Scientist: The surface our antibody Fv covers is mainly a pair of helices and an adjoining loop on the PTS galactitol transporter subunit IIB from Brachyspira.

The target sequence is: MQKIIISCGSGIATSTMAALAVKGILESLNKDITIIKCSVQEIQSHIDGAILIVSIAQVPFKTDIPVVSGVPFLTGVGKDKTIKEIENILQKL

The starting binder is: VH: EVQLVESGGGLVQPGGSLRLSCAASGFLDKYSLMTWVRQAPGKGLEWIGYINLRNDKTYYASWAKSRSTISRDTSKNTVYLQMGSLRAEDMAVYYCARRRLVGPPGFDAWGQGTTVTVSS VL: AIRMTQSPSSFSASTGDRVTITCQASESIDEELSWYQQKPGKAPKLLIYYAHLLESGVPSRFSGSGSGTDFTLTISSLQPEDFATYYCAQHKFQKTRERVFGGGTKVEIK

A model of the two together, with the target as the first chain:
């Protein structure tokens, strides 16, 4: 089952805005892909089937799965660029 | 700030058709579903369908699917609702609404509505 | 198709009252629910999205809660401008043949 990981530092609460944005992009593309919210320390336990990681904190390992910063969804700065990057990744699948 | 203005309402005969317009002033983000919602006198809100501005895909309520078409003209920043085989129960105020997908979701912009009256 | 049941359909209240309105989905919609206020002759206005997040410019006396199938809109202290009809709407991705809106709850002055 394909999934998207939304991750943050030590808590999950700060990832809500990133999760909402990713859900909106998925709906815009008519894609129904599961979203998993977790801490960056938990990413590897969810990584099987992951097609994208959107993270507010630094991902502490190397991976072939595309990693996009979720910080623009919190700050509003660079939001449009981030949306386009995510959209491009999702459309190649 | 998007402003939405519906037009094309009026008196129609049973069995006739309507073609409503929803003109937008301001920017319509492609991460939007442009939606038609109607409200019969004294009744609740009834979702009709939408057009996805990213890819022009349309979705309809089951009751509307066979006699409705939602389309758009990007050069005029306008979305349309065509509905045929009109009946008395189609008498309503017809709203267009933007459902924003990215950012704060939901129907965050609504037009003032246009009234369709179906004569006896 | 998902059915949205809203209760009560109407009730009378006084200024200052705490008001609760409920919305129930026939199957889980996670947090994909929004609340709207509609005054006579006007279009609906978005109050709350994602079950509990307040739309910009909406007074803090409005709050939403719930997830899954059961959702609540609360007005902590009813003001004169809050006498209106309230609707919930679900936004779970669906293809056809469903109700998006609840049936509405009319809040009337006592």
């Amino acid at each position: 089952m394909q999934k998207i990981i939304i991750s943050c530092g030590s808590g999950i609460a700060t990832s809500t805005m990133a999760a909402l944005a990713v859900k909106g992009i998925l709906e815009s593309l008519n894609k129904d892909i599961t979203i998993i919210k977790c801490s960056v320390q938990e990413i590897q336990s969810h990584i099987d089937g992951a097609i994208l990681i959107v993270s507010i904190a630094q991902v502490p390992f190397k991976t072939d799965i595309p990693v996009v910063s979720g910080v623009p969804f919190l700050t509003g700065v660079g939001k449009d660029k981030t949306i386009k990057e995510i959209e491009n990744i999702l459309q190649k699948l | 700030e998007v402003q939405l203005v519906e037009s094309g309402g009026g008196l129609v005969q049973p069995g006739g058709s309507l073609r409503l317009s929803c003109a937008a002033s301001g920017f319509l983000d492609k991460y939007s579903l442009m939606t038609w919602v109607r409200q019969a006198p004294g009744k609740g809100l009834e979702w009709i369908g939408y057009i996805n501005l990213r890819n022009d895909k349309t979705y309809y309520a089951s009751w509307a699917k066979s006699r409705s078409t939602i389309s758009r003209d990007t050069s005029k920043n306008t979305v349309y609702l065509q509905m045929g085989s009109l009946r008395a129960e189609d008498m309503a105020v017809y709203y267009c609404a933007r459902r924003r997908l990215v950012g704060p979701p939901g129907f965050d912009a609504w037009g003032q509505g246009t009234t369709v009256t179906v004569s006896s | 198709a998902i059915r949205m049941t809203q209760s009560p359909s109407s009730f009378s209240a006084s200024t200052g009252d705490r008001v609760t309105i409920t919305c129930q989905a026939s199957e889980s919609i996670d947090e994909e629910l929004s609340w709207y206020q509609q005054k006579p002759g006007k279009a609906p206005k978005l109050l709350i999205y994602y079950a509990h997040l307040l739309e910009s410019g909406v007074p803090s006396r409005f709050s939403g809660s719930g997830s899954g199938t059961d959702f609540t809109l609360t007005i902590s202290s009813l003001q004169p401008e809050d006498f209106a009809t309230y609707y919930c709407a679900q936004h779970k991705f669906q293809k056809t043949r469903e109700r998006v809106f609840g049936g509405g709850t009319k809040v009337e002055i006592k």

Colleague: All structures and binding effects here are computed, not measured. HC and LC mark the binder's heavy and light chains, each numbered sequentially, and other residues are the target's. Each step is compared with the reference, the best design so far.

Scientist: Which direction does binding move with L to I at HC position 101?

Colleague: Downward, as predicted. In CDR-H3, leucine rests against G24, E27 and S28. Isoleucine loses E27, and HC Y31 stops packing on E87. Branching nearer the backbone may fit this helix less well.

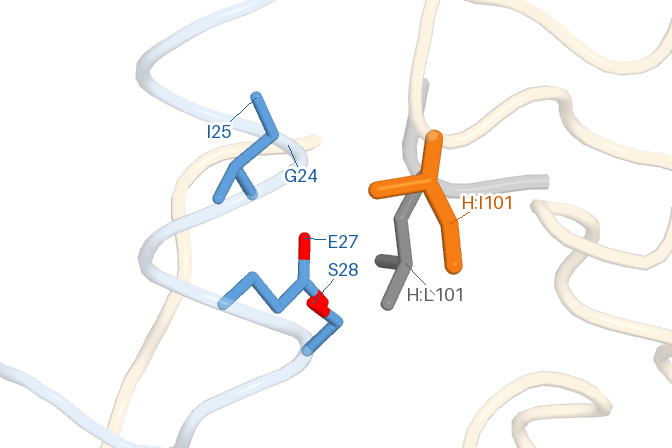
L to I at HC position 101 near G24, I25, E27 and S28, with the old side chain gray, the new orange and target residues blue. Throughout, dashed lines are the polar contacts of just the one model drawn; only those that persist from model to model count as bonds in the text.

Scientist: Would N to D at HC position 52 disrupt binding?

Colleague: No, predicted binding looks undisturbed. This CDR-H2 asparagine hydrogen-bonds to N30 and the S28 backbone, while aspartate bonds only to S28. New links elsewhere, including a salt bridge from HC D29 to K79, may compensate.

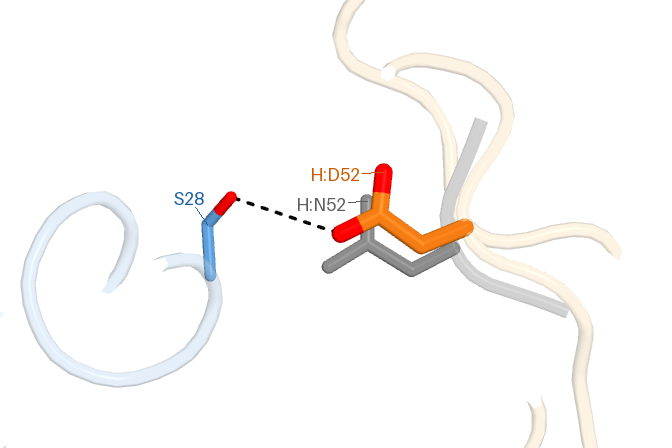
N to D at HC position 52 beside S28, with the old binder overlaid on the new pose.

Scientist: Say we put in L to H at HC position 101. Gain, loss or no real change?

Colleague: No real change is predicted. Histidine trades leucine's packing for a hydrogen bond to the G24 backbone. The binder shifts, bringing HC K30 and HC Y31 to D80, which may offset the loss.

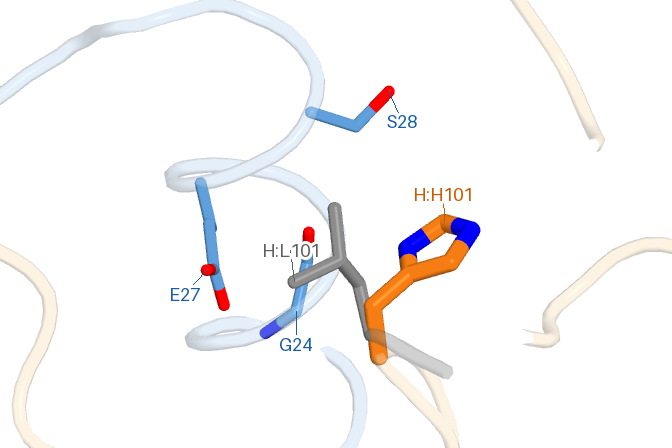
L to H at HC position 101 near G24, E27 and S28.

Scientist: Would K to R at HC position 30 bind weaker than the reference, or stronger?

Colleague: Probably neither; the predictions are roughly equal. This CDR-H1 lysine only grazes S28 and E87, and arginine, also positive, only grazes E87.

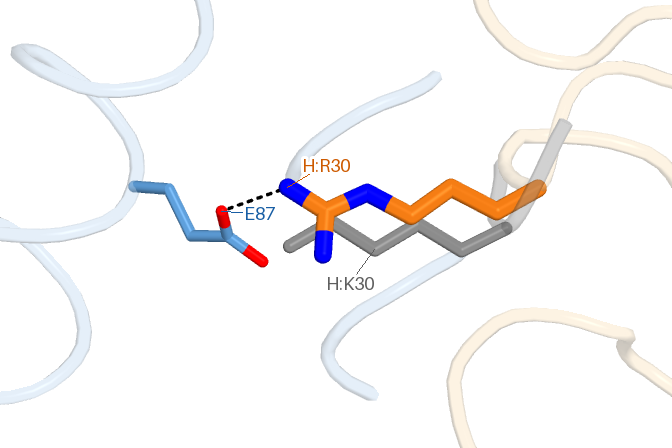
K to R at HC position 30 beside E87.

Scientist: Which way does binding go with R to S at HC position 99?

Colleague: Downward, in the model. This CDR-H3 arginine forms a salt bridge with E27, whereas short, uncharged serine makes no lasting contact. HC L101 also slips off E27, and HC N52 loses the S28 backbone, so the bridge may steady its surroundings.

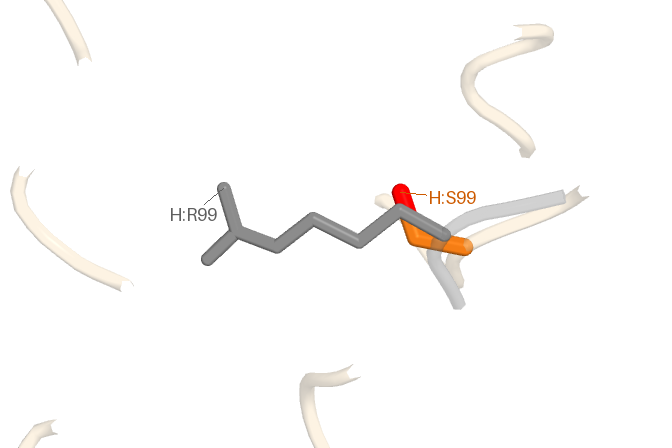
R to S at HC position 99, with the old binder overlaid on the new pose and no target residue close enough to draw.

Scientist: Would N to Y at HC position 52 disrupt binding?

Colleague: No, computed binding holds. Tyrosine lies against S28, giving up both of asparagine's hydrogen bonds. The binder shifts, and new bonds from HC Y31 to D80 and HC Y50 to E27 may make up the difference.

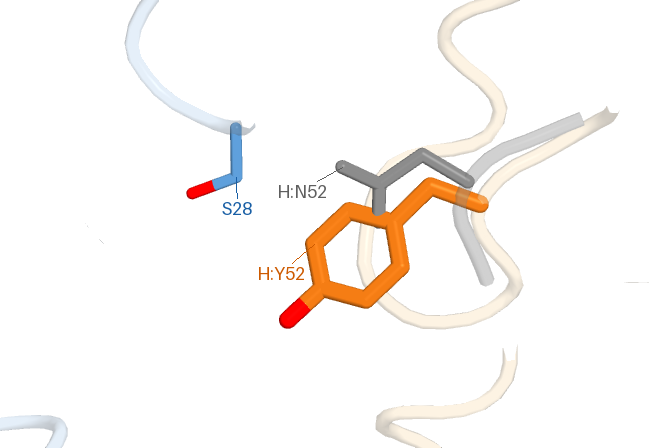
N to Y at HC position 52 beside S28, with the old binder overlaid on the new pose.

Scientist: Say we make it N to L at HC position 52. Gain, loss or neither?

Colleague: Neither, by prediction. Leucine also leans on S28, and its side chain cannot hydrogen-bond, so asparagine's bonds seem dispensable here. The starting design is still the reference.

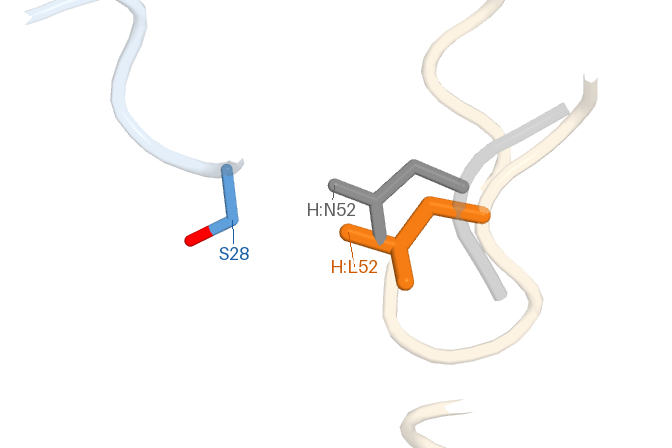
N to L at HC position 52 beside S28, with the old binder overlaid on the new pose.

Scientist: Would R to Y at HC position 54 bind weaker or stronger?

Colleague: Stronger, the prediction says. In CDR-H2, arginine lies across S28, L29 and E87, forming a salt bridge with E87. Tyrosine keeps that packing and hydrogen-bonds to E87 and Q91. A rigid ring with a polar tip may suit this spot between the helices better than a flexible charge. This becomes the reference.

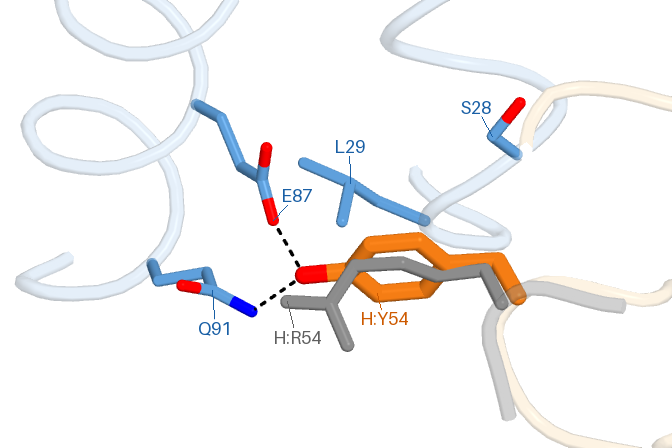
R to Y at HC position 54 among S28, L29, E87 and Q91.

Scientist: Where does binding move with N to Q at HC position 55?

Colleague: Downward, as modelled. This CDR-H2 asparagine hydrogen-bonds to N30, but glutamine merely brushes S28, L29 and N30, and HC N52 loses the S28 backbone. The extra carbon probably misplaces the amide.

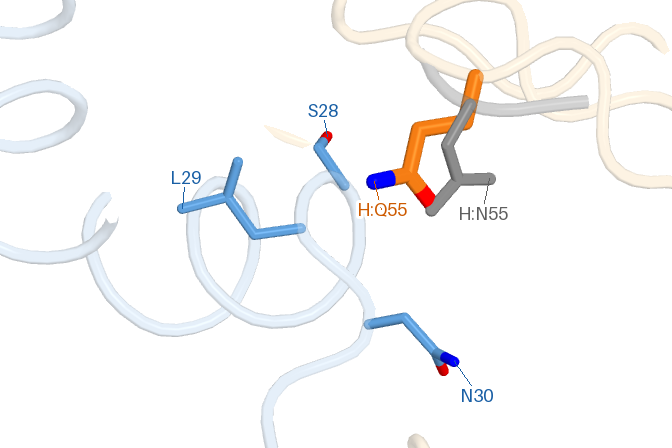
N to Q at HC position 55 near S28, L29 and N30.

Scientist: Would V to L at HC position 102 disrupt binding?

Colleague: No, predicted binding is about the same. This CDR-H3 valine sits on a nonpolar patch of A21, G24, I25 and I83. Leucine keeps all but I25, apparently enough, even though HC K30 loses a salt bridge with E87.

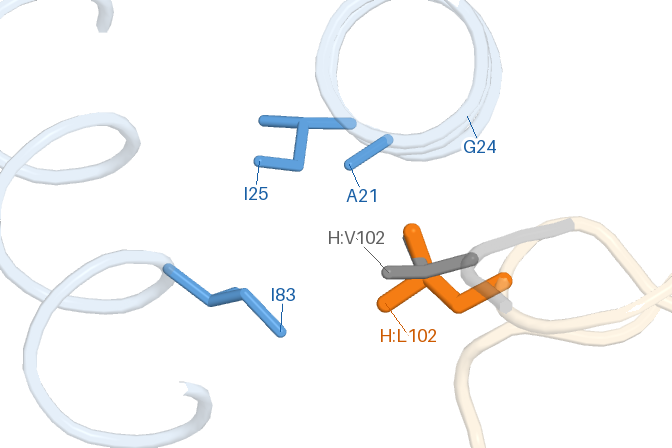
V to L at HC position 102 among A21, G24, I25 and I83.

Scientist: Say we introduce R to K at LC position 97. Gain, loss or no real change?

Colleague: No real change is expected. Neither side chain at this CDR-L3 position touches the target consistently, and the charge is preserved.

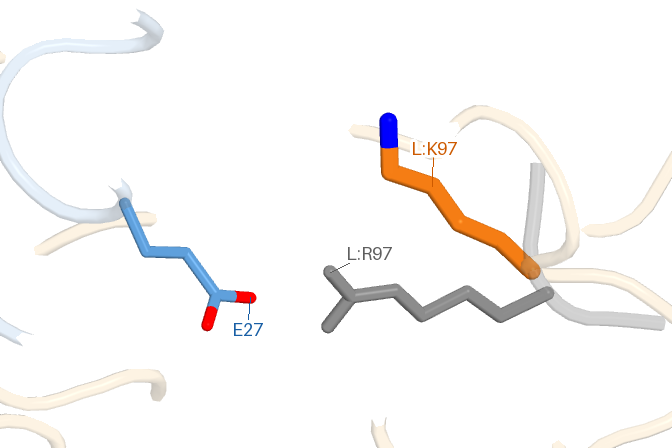
R to K at LC position 97, shown with E27.

Scientist: Would F to L at LC position 93 bind weaker or stronger?

Colleague: Weaker, going by the prediction. The CDR-L3 ring covers the target's E27, N30 and D32, while leucine reaches only E27. The binder shifts, breaking the links from HC R99 to E27, HC Y59 to N30 and HC N52 to the S28 backbone. The broad ring may help hold the binder in position.

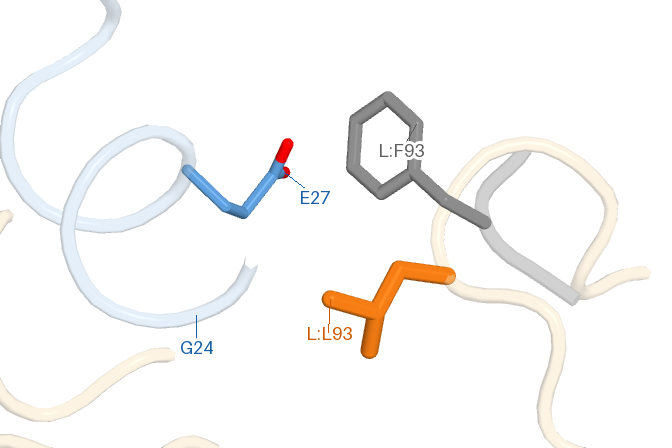
F to L at LC position 93 near G24 and E27, with the old binder overlaid on the new pose.

Scientist: Which direction does binding take with N to H at HC position 52?

Colleague: Sharply downward, in the prediction. Histidine packs on E27 instead of bonding to S28 and N30, and HC Y59 loses N30 too. Bulk alone is an unlikely cause, since tyrosine is tolerated. The tolerated replacements all keep touching S28, which may matter, though their reference lacks HC Y54.

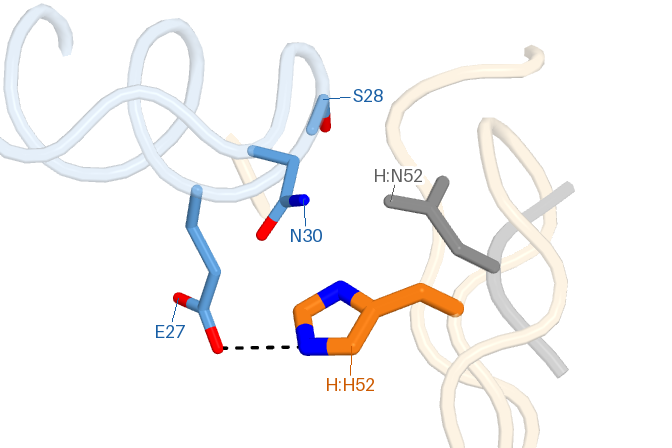
N to H at HC position 52 near E27, S28 and N30.

Scientist: Would E to D at LC position 32 disrupt binding?

Colleague: No, it enhances predicted binding. Both acids at this CDR-L1 position form a salt bridge with K23, and HC Y31 and LC F93 actually lose some packing, so the contacts don't explain the gain. Perhaps the shorter side chain has less freedom to lose on pairing. It joins HC Y54 in the reference.

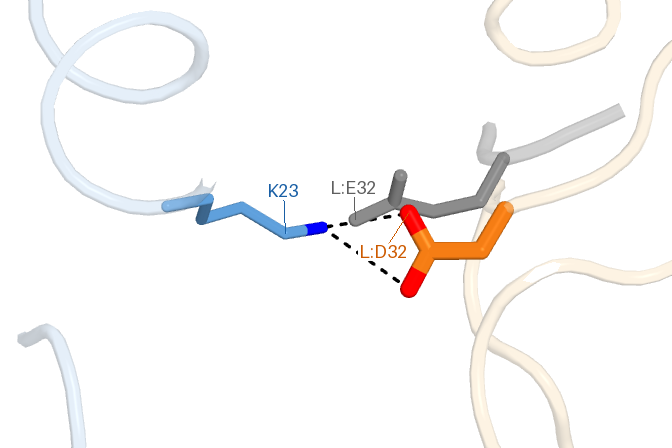
E to D at LC position 32 beside K23.

Scientist: Say we engineer V to S at HC position 102. Gain, loss or no real change?

Colleague: A large predicted loss. Valine fills the patch at A21, G24, I25 and I83, but with serine the binder has no reliable modelled placement, so its contacts can't be read. Since leucine is tolerated, this site probably needs a hydrophobic side chain.

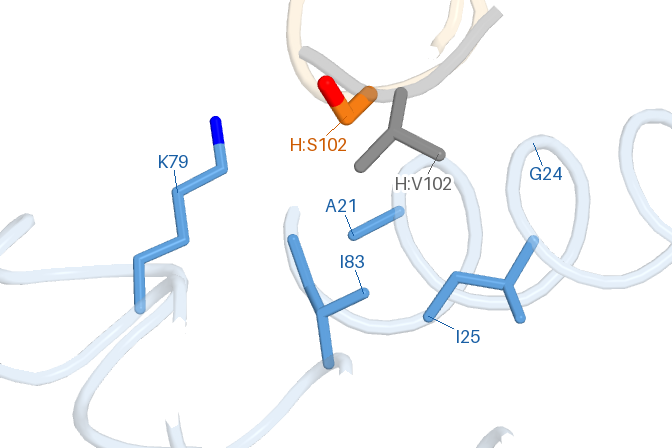
V to S at HC position 102, shown with A21, G24, I25, K79 and I83.

Scientist: Would Y to F at HC position 31 bind weaker or stronger?

Colleague: Stronger, according to the model. This CDR-H1 tyrosine packs on I83 and E87 and hydrogen-bonds to E87. Phenylalanine gives up that bond but adds packing on I25 and S28. Without the hydroxyl, the ring may settle more snugly between the helices. This substitution is kept.

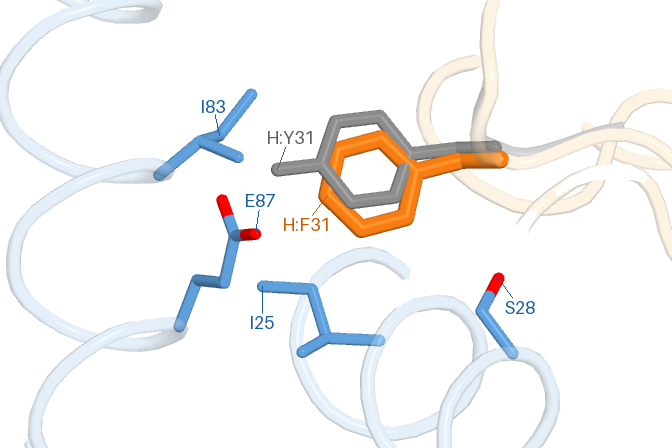
Y to F at HC position 31 among I25, S28, I83 and E87.

Scientist: Which design comes out best overall?

Colleague: The one combining HC F31, HC Y54 and LC D32. Its predicted binding is far better than at the start, and its interface is modelled with confidence.

Its sequence is: VH: EVQLVESGGGLVQPGGSLRLSCAASGFLDKFSLMTWVRQAPGKGLEWIGYINLYNDKTYYASWAKSRSTISRDTSKNTVYLQMGSLRAEDMAVYYCARRRLVGPPGFDAWGQGTTVTVSS VL: AIRMTQSPSSFSASTGDRVTITCQASESIDEDLSWYQQKPGKAPKLLIYYAHLLESGVPSRFSGSGSGTDFTLTISSLQPEDFATYYCAQHKFQKTRERVFGGGTKVEIK

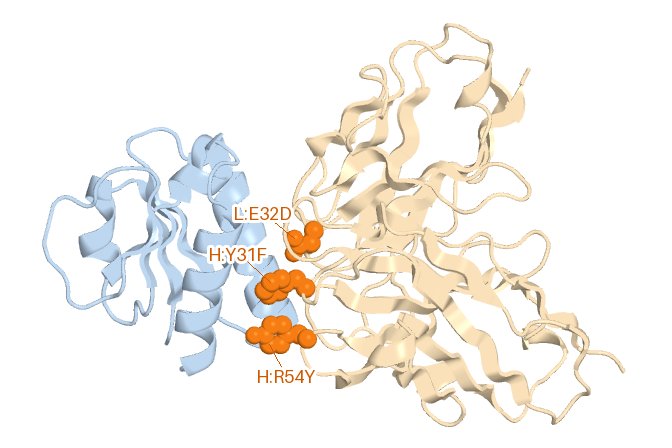
The final complex, with the target pale blue, the binder pale orange and side chains that differ from the start as orange spheres.

Scientist: So what does this target want from a binder?

Colleague: The predictions favor hydrophobic side chains around I25 and I83, with phenylalanine at HC 31 and valine or leucine at HC 102. Tyrosine at HC 54 adds packing and reaches E87 and Q91. They also favor opposite charges along the main helix, arginine at HC 99 for E27 and aspartate at LC 32 for K23. Near N30, they prefer the short amide of HC N55 and the ring of LC F93.

HC 30 and LC 97 accept a swap of positive residues, and HC 52 and HC 101 allow some variety. The predictions argue against serine at HC 99, isoleucine at HC 101, glutamine at HC 55 and leucine at LC 93, and most strongly against histidine at HC 52 and serine at HC 102.